The starting design is a 63-residue minibinder whose two helices and adjoining loops lie against a surface of glutathione peroxidase made mostly of loops. All structures here are computed, as are the effects on binding, and none has been tested by experiment.

Target sequence: MAIHEHDCRTHRGEPFNLQALKGQVLLIVNVASRCGYTPQLRELERLYGRYRDRGFTVLAFPCNQFARQAPESALDFCAMSSSQYGVTFPIMQKVKVNGSQAHPLFKELKQHAPGVLGTTLIKWNFTKFLVGRDGRVIRRFAPGEGRDVLALALEEALDET

Starting design: DPYEELMYDYTDAEVREFIAYLERFVRKIERGEGDGLVTEEELRRIIAFFEELLRRMAARRAQ

Computed backbone of the complex, before any changes:
Amino acid sequence: MAIHEHDCRTHRGEPFNLQALKGQVLLIVNVASRCGYTPQLRELERLYGRYRDRGFTVLAFPCNQFARQAPESALDFCAMSSSQYGVTFPIMQKVKVNGSQAHPLFKELKQHAPGVLGTTLIKWNFTKFLVGRDGRVIRRFAPGEGRDVLALALEEALDET
Amino acid sequence: DPYEELMYDYTDAEVREFIAYLERFVRKIERGEGDGLVTEEELRRIIAFFEELLRRMAARRAQ
Repeated sequence: MAIHEHDCRTHRGEPFNLQALKGQVLLIVNVASRCGYTPQLRELERLYGRYRDRGFTVLAFPCNQFARQAPESALDFCAMSSSQYGVTFPIMQKVKVNGSQAHPLFKELKQHAPGVLGTTLIKWNFTKFLVGRDGRVIRRFAPGEGRDVLALALEEALDET
Repeated sequence: DPYEELMYDYTDAEVREFIAYLERFVRKIERGEGDGLVTEEELRRIIAFFEELLRRMAARRAQ
């Protein structure tokens, strides 16, 4: 599993040490500021607060590829998410998630957790990838999947050694 | 130009797949099965955006 070996950066452009997250369950999410789903940032913060002490982290990557619903810089996205939604989990660099210029992390996530019928295309904002403690990509969640479905899957991942 | 960068990110088939996904969501809302977060109005604006993107991709090929 190569998830922890990707070169990722924070919203400030500083190297982010994914290797330090080995042993944690990760939820990796492409996010937007101008989407009907943007209030999910608050729900993601609730999940983070509930599970962080059991080895859980959310990594949120702003992405403008879905009808340009994240036009601002990653720095401005971070400021908005903190002030509007109380976000304390990492806001990462702005990325592309589809096409030849997609960030290598997302290329790998898509390969290991393809969508329905094997398509790898990420179709919308707030698509989520659950990664186990050992770096295995467990599954993808569509933006509209319910909070209870995600929490159940997260509990199962956290219970794995 | 809001479409120019995206014209090179996708194939026609991928854009049509986005539209089909969004149209399924619109049909769910019309049946009363929406998630309460995304409105039909928002989805239709986004569908229109991708339909215009397809038109621009076709126009680029005709040049």

The binder's N-terminal loop meets target Q65, R68, K96 and N98. Its first helix runs past target L121 and K123, with binder E17 forming a salt bridge to the lysine. The connecting loop covers target Y37, and the second helix rests against target A67 and W124. Each candidate carries substitutions in the binder and is compared with the working design, the best one up to that point.

As a result of F50→L, predicted affinity decreases. In the second helix, F50 lies against target W124, and with leucine the binder has no reliable placement. The smaller side chain probably covers the indole less well, and phenylalanine stays.

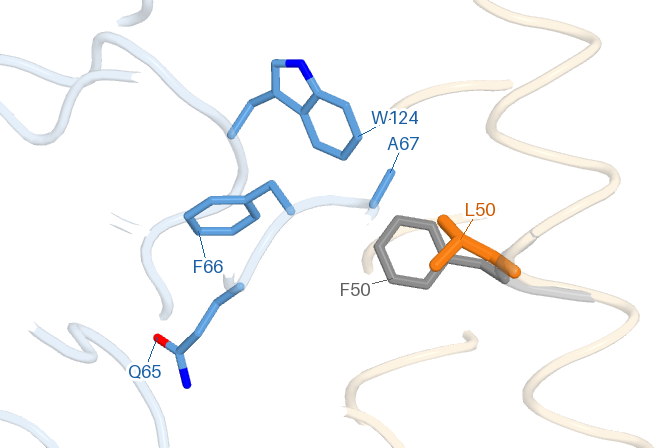
F50→L beside target Q65, F66, A67 and W124, with the old side chain in gray, the new one in orange and target residues in blue. In every panel, a dashed line is a polar contact in that particular model; the text counts only contacts that most of the models share.

The D9→L candidate is predicted to be a worse binder than the working design. Loop residue D9 hydrogen-bonds to target Q65 and forms a salt bridge with target K96. Leucine can do neither, which may explain why no convincing complex emerges.

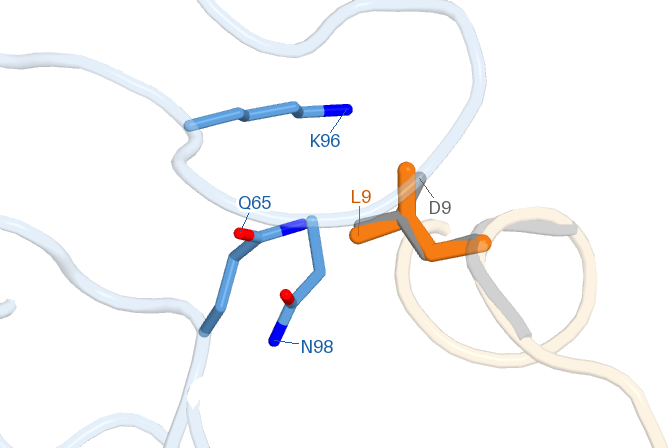
D9→L laid onto the earlier design's pose, near target Q65, K96 and N98.

The combination D9→G + E14→P + F49→Y gives a predicted loss of affinity. The original residues touch target Q65 and K96, L121, and A67 and R68, respectively, while the new contacts are uncertain. Glycine removes a charge pair and proline could disturb the first helix, but their effects cannot be separated.

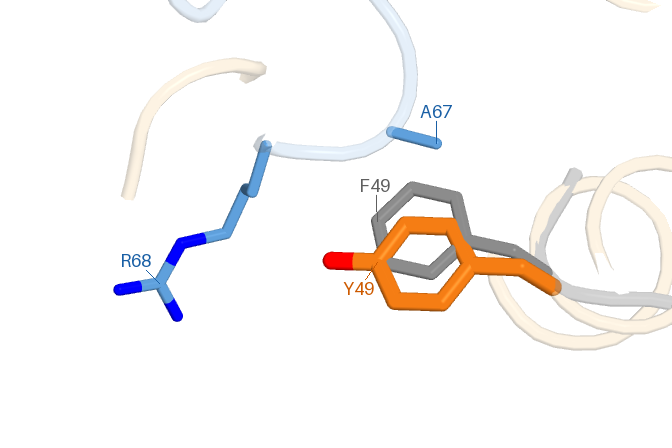
F49→Y laid onto the earlier design's pose, near target A67 and R68.

With E14→F, modelled binding comes out weaker than for the working design. E14 rests on target L121, seemingly a suitable partner for phenylalanine, yet the candidate finds no dependable binding position. Glutamate may be better suited to a partly exposed site.

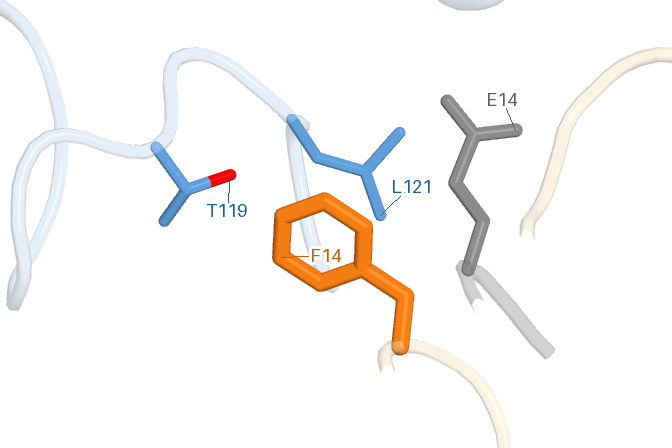
E14→F beside target T119 and L121.

L37→S is predicted to weaken binding. Binder L37, in the connecting loop, leans on the ring of target Y37. Serine offers little nonpolar surface to that ring, a plausible reason why the complex becomes poorly defined.

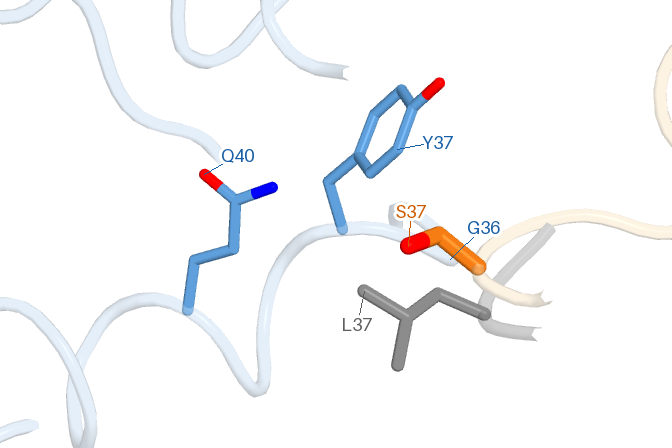
L37→S near target G36, Y37 and Q40.

Following L37→Y, computed affinity increases. The new tyrosine keeps the contact with target Y37 and also reaches target Q40. Taken with the serine result, this suggests that the position rewards a large side chain able to extend along the target helix. The substitution enters the working design.

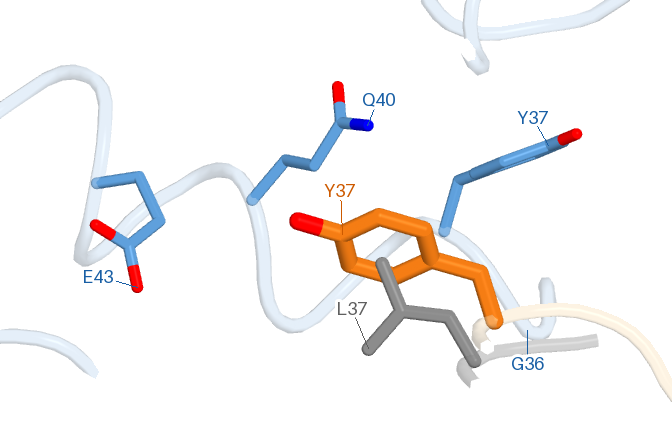
L37→Y near target G36, Y37, Q40 and E43.

The D35→P candidate is expected to bind far worse than the working design. In the connecting loop, D35 hydrogen-bonds to target Y37 and touches both that residue and target G144. Proline lacks the carboxylate and restricts the backbone, and either change could account for the absence of a credible bound arrangement.

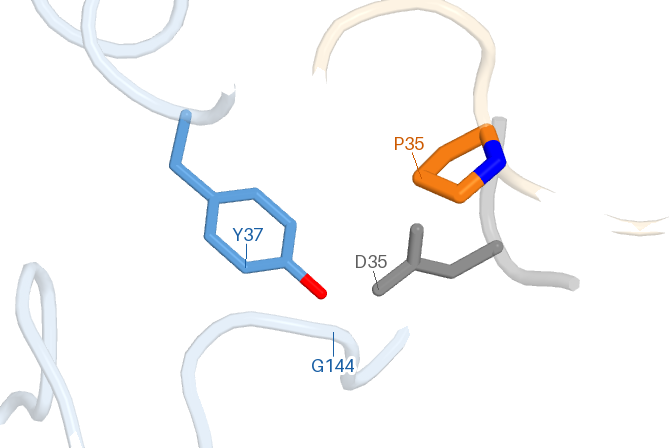
D35→P beside target Y37 and G144.

For F49→M, the prediction is a loss of affinity. F49 spans target A67 and R68 from the second helix, whereas the methionine candidate cannot be placed with confidence. A flat ring probably fits this stretch better than a flexible chain.

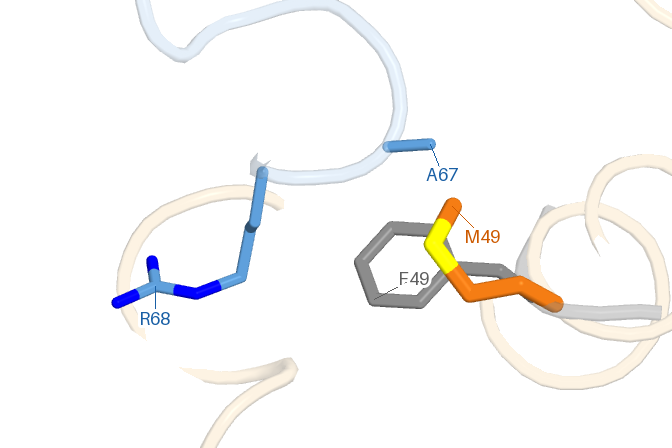
F49→M beside target A67 and R68.

With E5→R, computed binding is weaker than for the working design. E5 only grazes target N64 and K96 from the N-terminal loop, and the arginine's contacts are unresolved, so packing explains little. Repulsion from target K96 is one possibility.

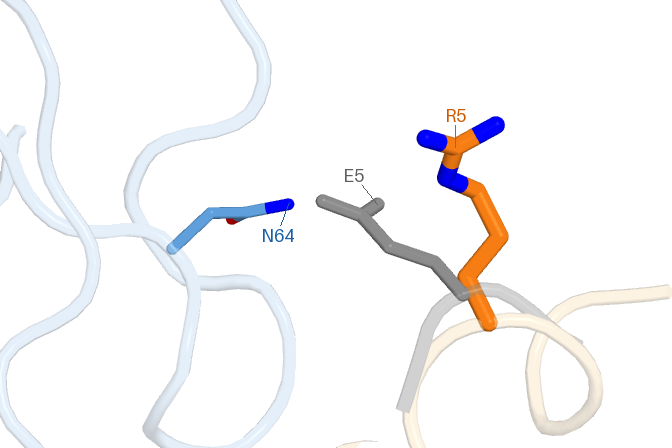
E5→R near target N64.

F25→L strengthens predicted binding. In the first helix, F25 presses against target Y37, which leucine hardly reaches. The contacts do not explain the gain, although a smaller residue might ease crowding near the connecting loop. Leucine is carried forward.

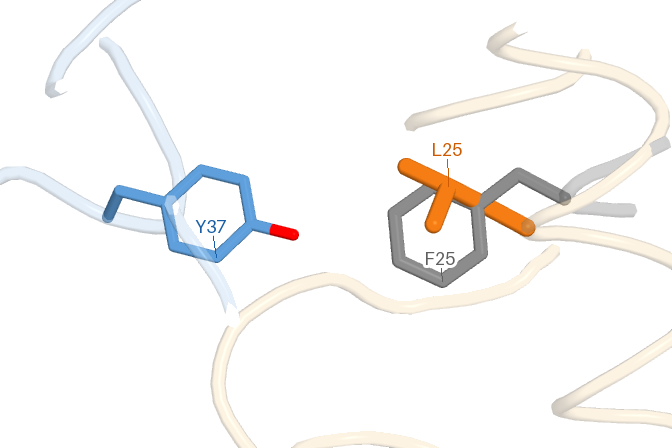
F25→L beside target Y37.

As a result of I46→A, predicted affinity rises sharply. Alanine, like isoleucine, touches target W124 from the second helix. The new contacts appear elsewhere, as binder Y37 now packs against target E43 and hydrogen-bonds to it. Less bulk at position 46 may let the binder settle more closely, and the working design takes the alanine.

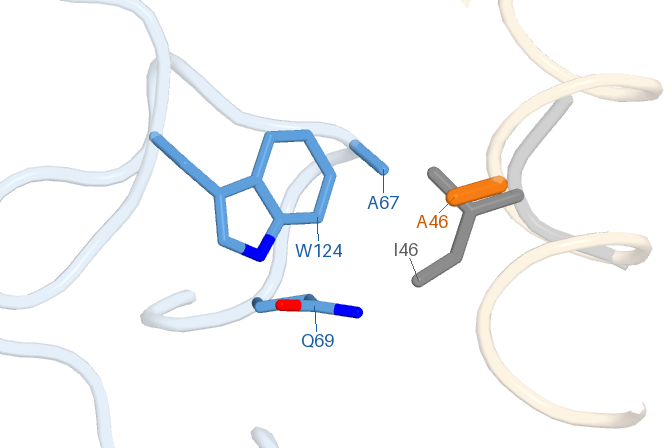
I46→A near target A67, Q69 and W124.

The E14→Y candidate is modelled as a poorer binder than the working design. Tyrosine lies on target L121 just as glutamate does, so the contacts offer no clear cause. Since phenylalanine also fares worse here, an aromatic ring seems a poor exchange for the flexible acid.

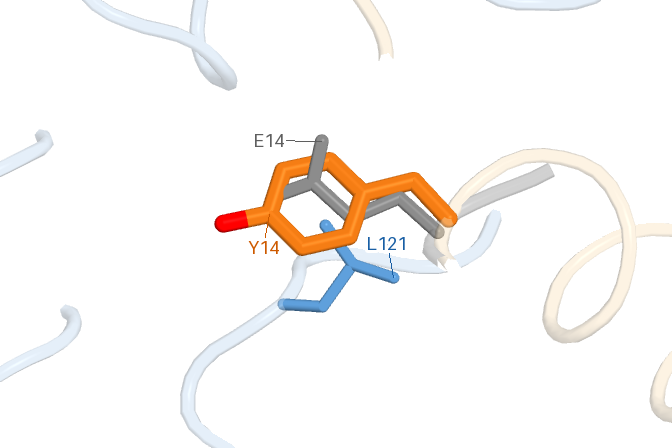
E14→Y beside target L121.

A46→F brings a predicted loss of affinity. The ring keeps the contact with target W124 and adds target A67 and Q69, but binder F49 loses its hold on target R68. As with isoleucine, bulk here may prop the helix away from its best position, despite the extra local contacts. Alanine remains.

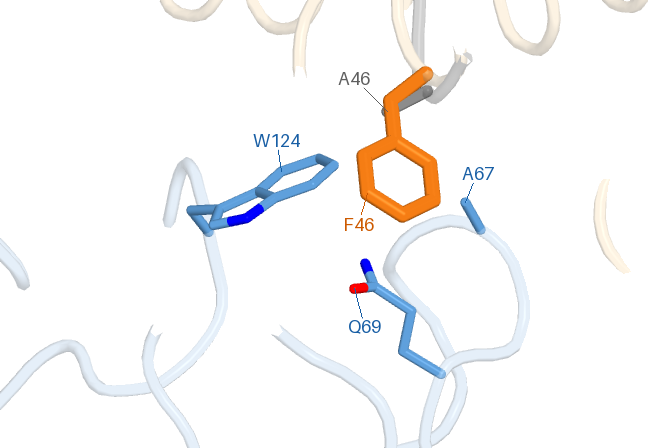
A46→F near target A67, Q69 and W124.

With E5→R + E14→S + F18→R, modelled binding comes out far weaker. In the working design, E5 by now forms a salt bridge with target K96, E14 touches target L121, and F18 nestles among target F66, L121 and K123. The candidate has no trustworthy bound structure. Placing arginines near target lysines while removing an aromatic ring is probably costly, though no single substitution can be blamed for the size of the drop.

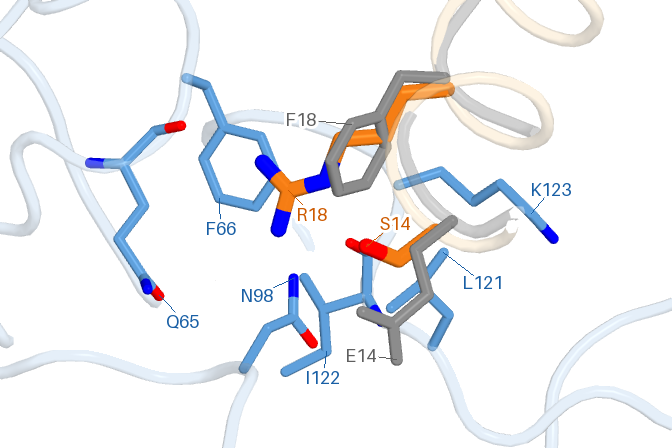
F18→R and E14→S laid onto the earlier design's pose, near target Q65, F66, N98, L121, I122 and K123.

E14→D + F18→Y + F50→W is expected to weaken binding. D14 still touches target L121, and Y18 keeps the phenylalanine's partners while adding a hydrogen bond to target N98. W50 retains target F66 and W124 but loses A67. Elsewhere, binder L6 parts from target Q65 and binder Y10 from target N98. These losses may outweigh the new bond, and none of the substitutions is kept.

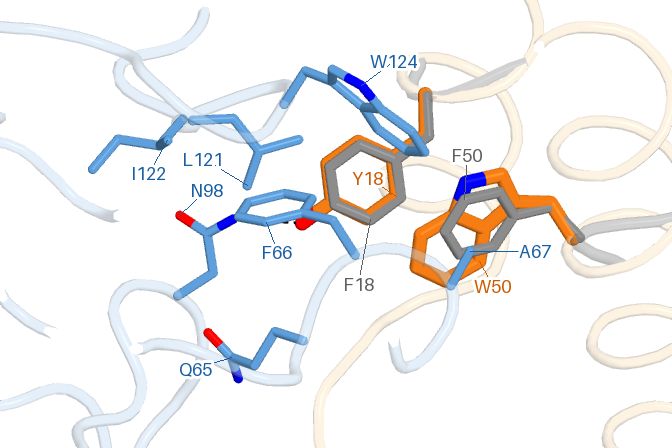
F18→Y and F50→W near target Q65, F66, A67, N98, L121, I122 and W124.

Following L6→M + Y10→F + F49→Y, computed affinity increases. Position 6 stays on target Q65 and exchanges target R68 for N64. F10 still lies against target Q65 and N98 but gives up the tyrosine's hydrogen bond to the Q65 backbone. Y49 preserves the ring contact with target A67 and R68. The N-terminal loop may fit better, but the gain belongs to the group, and all three are carried forward.

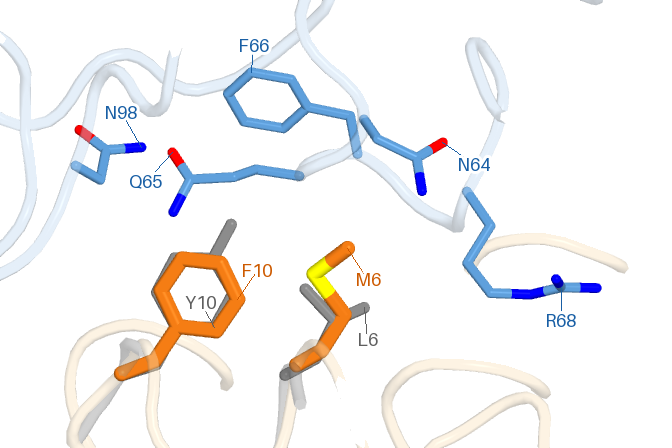
Y10→F and L6→M near target N64, Q65, F66, R68 and N98.

The Y21→K candidate is predicted to be a far worse binder than the working design. From the first helix, Y21 lies against target K123 and W124. Lysine touches only the former, and binder E17 also stops packing against target K123. The likely cost is the loss of a ring beside the tryptophan, together with the meeting of two positive charges. Tyrosine is retained.

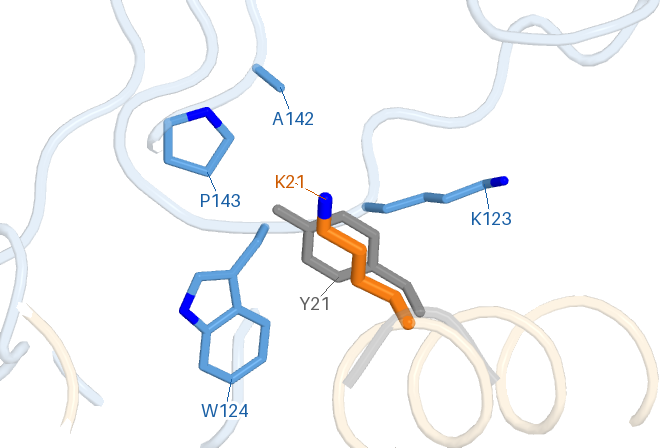
Y21→K near target K123, W124, A142 and P143.

The best design of the series carries L6→M + Y10→F + F25→L + L37→Y + I46→A + F49→Y. It has a confidently modelled interface and is predicted to bind far better than the start.

Final design: DPYEEMMYDFTDAEVREFIAYLERLVRKIERGEGDGYVTEEELRRAIAYFEELLRRMAARRAQ

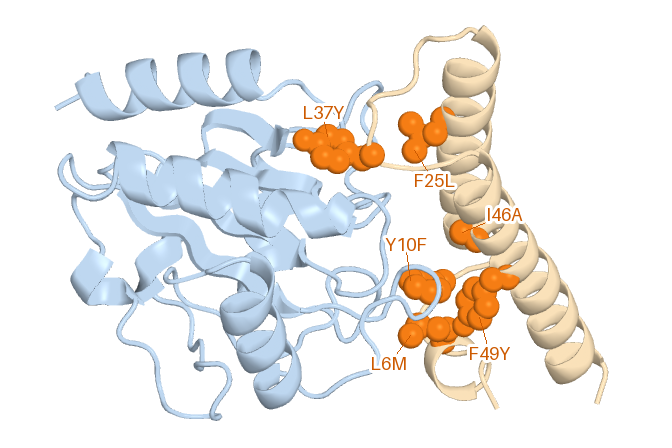
The whole final complex, with the target in pale blue, the binder in pale orange and side chains that differ from the start as orange spheres.

Against this target, the predictions favor aromatic side chains at binder positions 18, 21 and 50, covering the patch formed by target F66, L121, K123 and W124, and another ring at 49 across target A67 and R68. They also favor restraint nearby, with alanine at 46 and leucine over phenylalanine at 25. Position 37 does best with tyrosine, which reaches along target Y37, Q40 and E43, while methionine at 6 and phenylalanine at 10 are supported only in combination with tyrosine at 49.

Around this packing, the favored design keeps acidic residues: binder E5 and D9 toward target N64, Q65 and K96, binder E14 and E17 toward target L121 and K123, and binder D35 at target Y37. The changes to avoid, on these predictions, are positive charge near the target's lysines, nonpolar replacements at 9 and 35, rings at 14, a small polar residue at 37, and bulk at 46.